Q: How can a nanobody grip a mostly helical surface where greasy side chains lie among charged ones? The target is a putative HD-superfamily hydrolase from Eubacteriales.

Target: MGKYSPEEMKKAFIMILAAVERPGITDLLGWLETTDFYTAPASTKYHGAYKGGLLEHSLNVYERLLKLAAGYDLDSIAIVGLLHDLCKAEFYKESTRNQKDEQGKWQQVPCYTFNDQFPAGHGEKSVMLIMRFIRLTDEEIMAINWHMGGFDIRAHGYGLQEAWGKYPLAVMAHIADLEATWLDETGVKK

Starting nanobody: QVQLQESGGGLVQPGGSLRLSCAASGFLRLTLFSSWVRQAPGEGREWVSRIRTIDDSTYYADSVKGRFTIARDNVKNTLYLLMDSLKSDDTAVYYCARSYSSSSSLEALDYWGQGTQVTVSS

This is the structural model for those sequences.
């Protein structure tokens, strides 16, 4: 069970992002209303695999990043924390699958499956989508681009190591993502 | 639903003490600043004190420094103002306010309570 109602989470997300002093933030917020961002899941299975899971995950990452990145520009923290998984907007669709119940009878149960409407990757896709509306700093770009850390399929080259060596916010974003996923979203806690 | 609710105001003699409380709804815990602002009759709003939620750093107006203490209870999502050594000049409506903005200006305060009256009268 989440910490907040879906209405409260959406309101908090919008209010935090609207306070960001970047030209184009209003246009980005307007665009988000045309997508499934506020209702999309965070994954197809396990954590955040429910309506609103993406929104909840984004807020959890923001809260963790606030603590980790004390002293950083607060607008950067909001942008990186709230928008890092924007790539998951228009990315899933609701479906069903057949599953036997405990009595051995077939029934349809809801699930999520992939329907990527802009198949440009993950972190790099999020950067592309954001930059349609607002300018990002190099550090914000690297934090979002590499937020999956060692789980990124591109992690075999020098790029991840170079980004982490030059841009501490990229390290902190990956840590915040792990903390949100495994400390905030995997169990029923306060 | 009520988002911010002040309590604890009243009539007190000079030199007396009051403790103000402000309960907040759960989603306001992500705000960056929690503040007390007061408005005396016929005057504009005056920043009294604020606390930064990330690290509990406190700020006080010069007029109240040493006499007022801001604190919060993270578990109850409640903000406090302990007012000691009250003067007639402290008579005002006291508001709690919250902001999601990185700005600490009064214009950046997004949510306001209804206010609680403090009257210091001999």
């Amino acid at each position: 069970m989440g910490k907040y109602s879906p209405e409260e989470m959406k309101k908090a997300f919008i209010m935090i992002l609207a306070a960001v002093e970047r030209p184009g933030i209003t246009d980005l917020l307007g665009w988000l209303e045309t997508t499934d961002f506020y209702t999309a899941p965070a994954s197809t299975k396990y954590h955040g695999a429910y309506k609103g899971g993406l929104l909840e995950h984004s807020l959890n990452v923001y809260e963790r990043l606030l603590k980790l990145a004390a002293g950083y520009d607060l607008d950067s923290i909001a942008i990186v924390g709230l928008l890092h998984d924007l790539c998951k907007a228009e990315f899933y669709k609701e479906s069903t699958r057949n599953q036997k119940d405990e009595q051995g009878k077939w029934q349809q149960v809801p699930c999520y499956t992939f329907n990527d409407q802009f198949p440009a990757g993950h972190g790099e896709k999020s950067v592309m989508l954001i930059m349609r509306f607002i300018r990002l700093t190099d550090e914000e770009i690297m934090a979002i681009n590499w937020h999956m850390g060692g789980f990124d399929i591109r992690a075999h080259g020098y790029g991840l190591q170079e980004a982490w060596g030059k841009y501490p916010l990229a390290v902190m974003a990956h840590i915040a993502d792990l903390e949100a996923t495994w400390l905030d979203e995997t169990g029923v806690k306060k | 639903q009520v988002q911010l609710q002040e309590s604890g105001g009243g009539l007190v003699q000079p030199g007396g003490s009051l403790r103000l409380s402000c309960a907040a709804s759960g989603f306001l815990r992500l705000t960056l600043f929690s503040s007390w602002v007061r408005q005396a009759p016929g005057e504009g709003r005056e920043w009294v004190s604020r606390i930064r939620t990330i690290d509990d750093s406190t700020y006080y107006a010069d007029s109240v420094k040493g006499r007022f203490t801001i604190a919060r209870d993270n578990v109850k999502n409640t903000l406090y103002l302990l007012m000691d050594s009250l003067k007639s000049d402290d008579t005002a409506v006291y508001y709690c306010a919250r902001s999601y903005s990185s700005s600490s200006s009064l214009e950046a305060l997004d949510y306001w309570g209804q206010g609680t009256q403090v009257t210091v009268s001999s």

A: It has to cover nonpolar surface while leaving charges paired or in water. All structures and mutation effects here are computed rather than measured. Numbering runs sequentially along each chain, not by an antibody scheme, and the baseline is the best design so far.

Q: In the binder's CDR1, L30 touches target I16 and E63. Does L to G at position 30 diminish binding?

A: Yes, predicted binding is diminished, so leucine stays. The mutant has no reliable placement. Glycine probably sacrifices packing and makes the loop floppier.

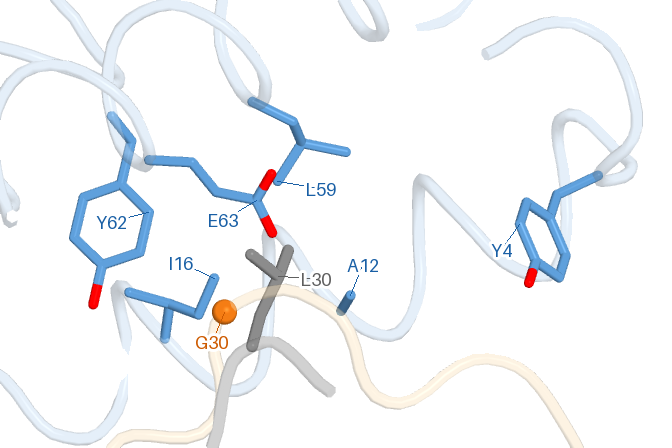
L to G at position 30 near target I16 and E63, with the old side chain gray, the new orange and target residues blue. Here and below, any dashes link polar atoms that lie close in one sampled model; a bond that most other predictions lack is treated as absent in the text.

Q: Binder L32 rests on target L66. How would L to W at position 32 change engagement?

A: Predicted engagement is about unchanged, and the baseline stands. Tryptophan reaches target A19 and L74 and hydrogen-bonds to Y62. Other binder residues both gain and lose contacts, so the effects may cancel.

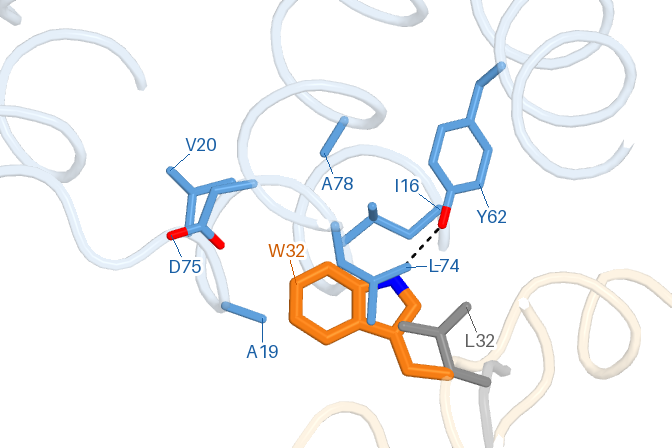
L to W at position 32, with target A19, Y62 and L74.

Q: Binder F27 lies against target Y4, E8 and A12. Is F to H at position 27, with L to R at position 30, predicted to bind more strongly?

A: No, it appears to bind far more weakly and is dropped. No dependable pose emerges. Both mutations make hydrophobic contact residues polar, a plausible cause, but their effects cannot be separated.

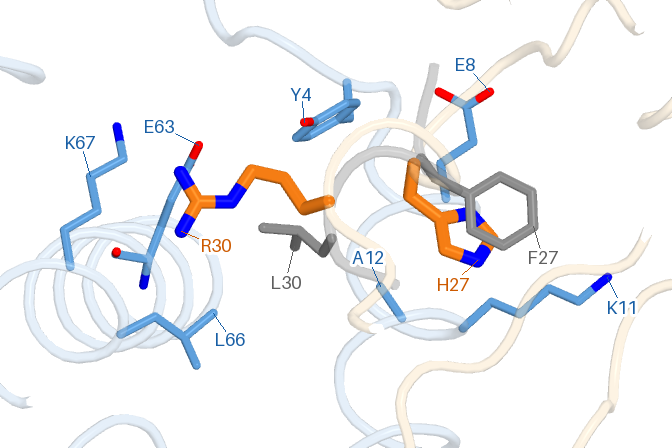
F to H at position 27 and L to R at position 30, laid onto the earlier pose near target Y4, E8 and E63.

Q: Does L to F at position 30, beside target I16 and E63, tighten or loosen the modelled complex?

A: It tightens the modelled complex and becomes the baseline. The ring meets target L59 and E63, while binder F27 gains target M9. A larger hydrophobic group probably fills this space between helices better.

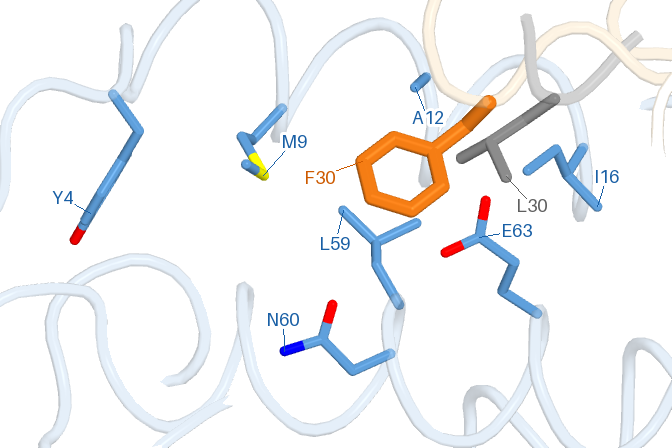
L to F at position 30, with target M9, L59 and E63.

Q: Binder F30 now touches target L59 and E63, and I54 in CDR2 touches target L66 and K67. Do F to N at position 30 and I to D at position 54 diminish binding?

A: Yes, predicted binding falls sharply, and neither is kept. The binder's placement becomes uncertain. Either polar group could be costly to bury against a leucine.

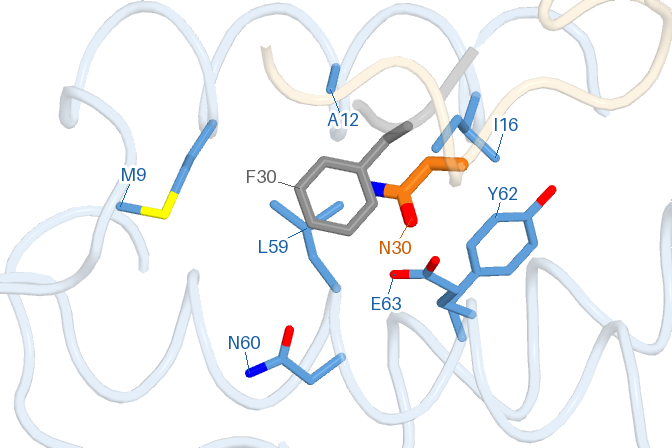
F to N at position 30, with target L59 and E63.

Q: S103 in CDR3 has no steady target contact. How would S to R at position 103 change engagement?

A: It strengthens predicted engagement and joins the baseline. Arginine lies along target A19 and E21, hydrogen-bonding to the former's backbone and forming a salt bridge with the latter. Its length and charge likely let it use an acidic loop residue beyond serine's reach.

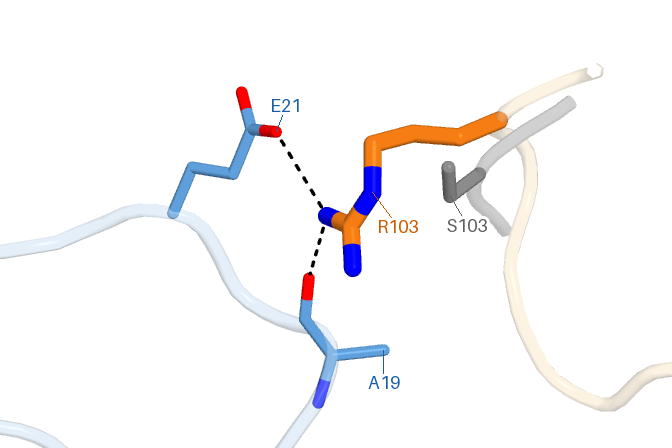
S to R at position 103, with target A19 and E21.

Q: Binder F30 sits against target A12, L59 and E63. Is F to G at position 30 predicted to bind more strongly?

A: No, it appears to bind far more weakly, so phenylalanine stays. Glycine's backbone hydrogen-bonds to target E63, apparently a poor substitute for the ring's packing.

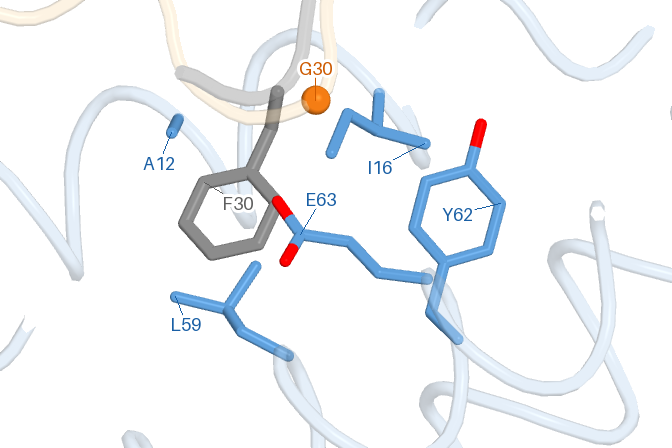
F to G at position 30, with target A12, L59 and E63.

Q: Against those same target residues, does F to Q at position 30 tighten or loosen the complex?

A: It greatly loosens the modelled complex and is discarded. No trustworthy pose remains. Glutamine has length, but its polar amide probably suits this greasy spot poorly.

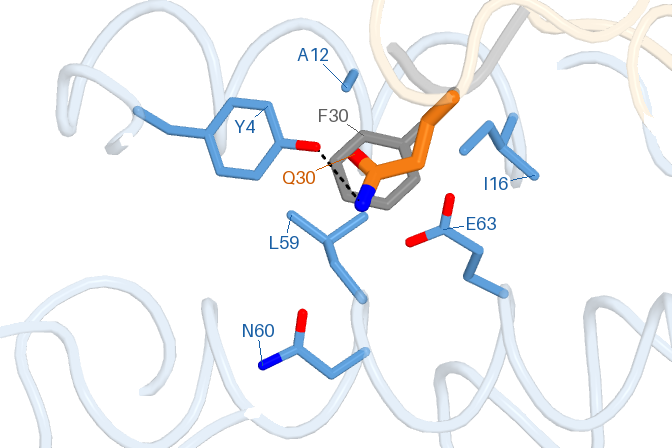
F to Q at position 30, with target A12, L59 and E63.

Q: Binder I54 contacts target L66. Is binding diminished with I to T at position 54?

A: No, predicted binding is about the same, and isoleucine stays. Threonine still touches target L66, suggesting that a smaller branched side chain can supply this contact.

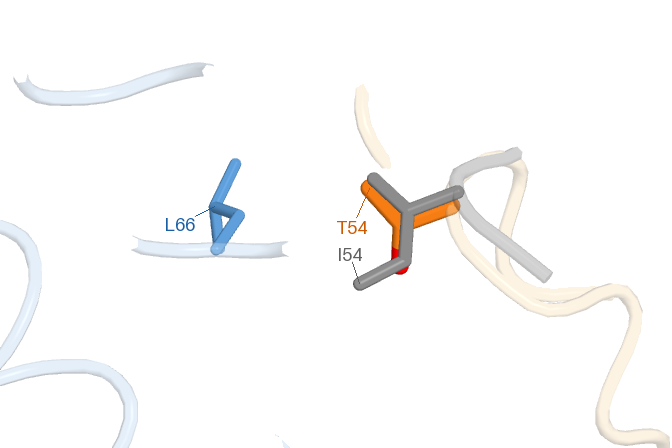
I to T at position 54, with target L66.

Q: Binder I54 touches target L66, and binder S102 touches target L74. How would I to Y at position 54 plus S to A at position 102 change engagement?

A: They strengthen predicted engagement, and both enter the baseline. Tyrosine spans target L66 and L74, while alanine keeps the L74 contact. Either the broader ring or the less polar alanine could suit these leucines.

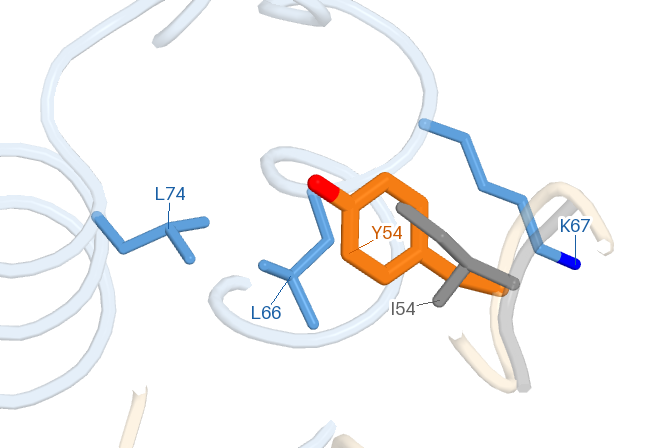
I to Y at position 54, with target L66, K67 and L74.

Q: R29 in CDR1 hydrogen-bonds to target N60 and forms a salt bridge with E63. Is R to N at position 29 predicted to bind more strongly?

A: No, it appears far weaker, so arginine remains. Asparagine only grazes target Y4 and E63, and several packing contacts shift or vanish elsewhere. It probably lacks the reach and charge to hold E63.

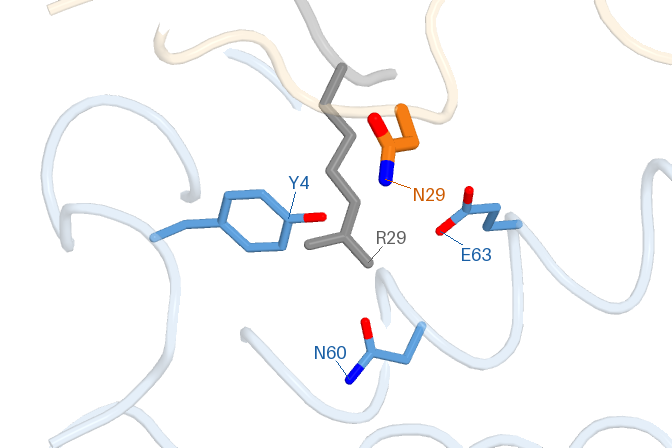
R to N at position 29, with target Y4, N60 and E63.

Q: Binder R103 now pairs with target E21 and D75, while Y111 in CDR3 just brushes target K11. Do R to Y at position 103 and Y to F at position 111 tighten or loosen the complex?

A: They loosen the modelled complex greatly, and neither is kept. Y103 touches target E21 and hydrogen-bonds to D75, while F111 still only skims K11. The lost salt bridges are a plausible cause, though neither mutation is isolated.

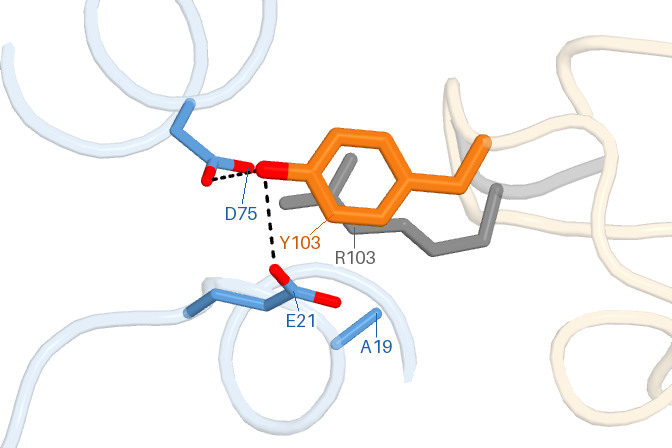
R to Y at position 103, with target A19, E21 and D75.

Q: Binder Y54 covers target L66 and L74, while L106 in CDR3 has no lasting contact. Do Y to F at position 54 and L to I at position 106 diminish binding?

A: No, predicted binding is enhanced, and both join the baseline. F54 covers the same leucines and I106 finds no steady partner, so the contacts do not explain the gain.

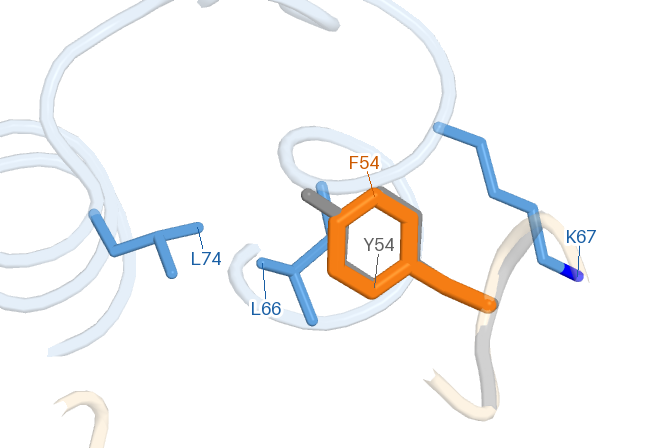
Y to F at position 54, with target L66, K67 and L74.

Q: Binder F27 rests on target E8 and M9. How would F to T at position 27 change engagement?

A: It greatly weakens predicted engagement, so the baseline holds. Threonine touches target Y4 and E8 but misses M9, and probably covers this helix less well than a ring.

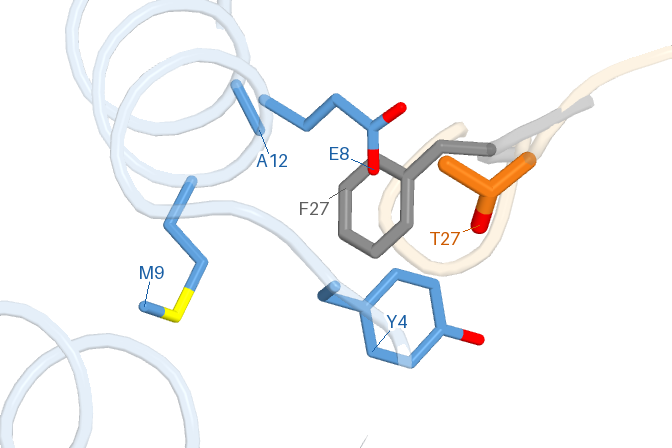
F to T at position 27, with target Y4, E8 and M9.

Q: Binder F27 meets target E8 and M9, and binder F54 meets target L66 and L74. Is F to L at position 27, with F to I at position 54, predicted to bind more strongly?

A: No, it appears far weaker and is dropped. L27 touches target Y4, E8 and M9, while I54 keeps L66 but loses L74. Hydrophobicity alone seems insufficient at one or both positions.

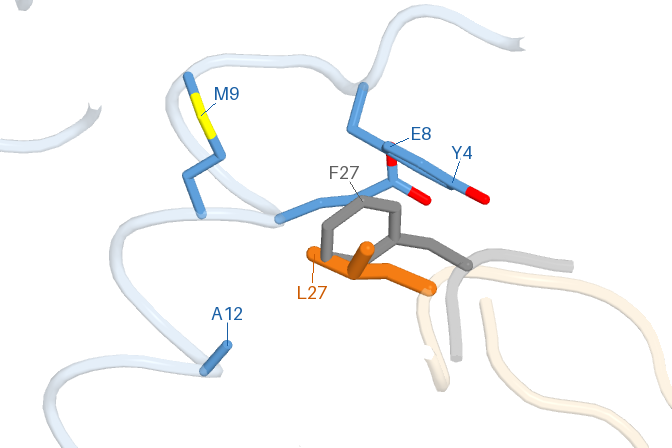
F to L at position 27, with target Y4, E8 and M9.

Q: Binder F30 contacts target A12, L59 and E63, and binder Y111 hydrogen-bonds to target K11. Do F to L at position 30 and Y to W at position 111 tighten or loosen the complex?

A: They greatly loosen the modelled complex, leaving the baseline in place. Leucine trades target A12 for I16, tryptophan touches K11 without the hydrogen bond, and binder F27 loses target M9. The earlier preference for phenylalanine suggests leucine contributes, but tryptophan may too.

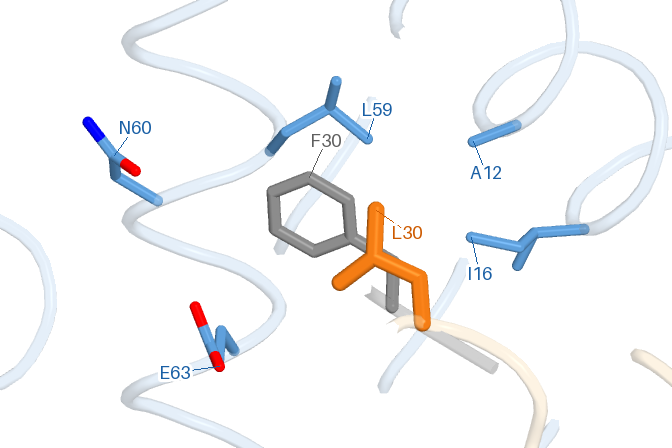
F to L at position 30, with target A12, I16 and L59.

Q: Which design is best overall?

A: The one carrying F30, F54, A102, R103 and I106. It is predicted to bind far better than the start, with a confidently modelled interface.

Its sequence: QVQLQESGGGLVQPGGSLRLSCAASGFLRFTLFSSWVRQAPGEGREWVSRIRTFDDSTYYADSVKGRFTIARDNVKNTLYLLMDSLKSDDTAVYYCARSYSARSSIEALDYWGQGTQVTVSS

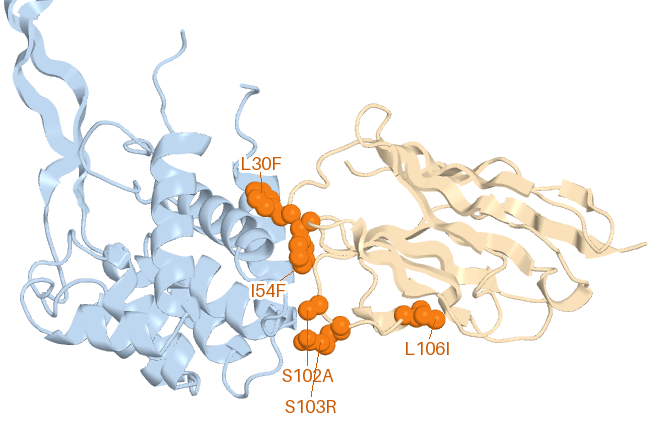
The final complex, with the target pale blue, the binder pale orange and side chains that differ from the start as orange spheres.

Q: What does this target want from a binder?

A: The predictions favor aromatic packing on the helices, with long positive side chains reaching the acids. In CDR1, that means F27 on target E8 and M9, F30 on target A12, L59 and E63, and R29 paired with target E63. In CDR3, they favor R103 beside target E21 and D75.

A ring at binder position 54, spanning target L66 and L74, also looks favorable, although it, A102 and I106 arrive only in paired mutations. Binder L32, Y100, D110 and Y111 complete the interface, with their individual importance unsettled.

The predictions argue against glycine or polar residues at position 30, giving up phenylalanine at 27, and replacing either arginine with a neutral residue.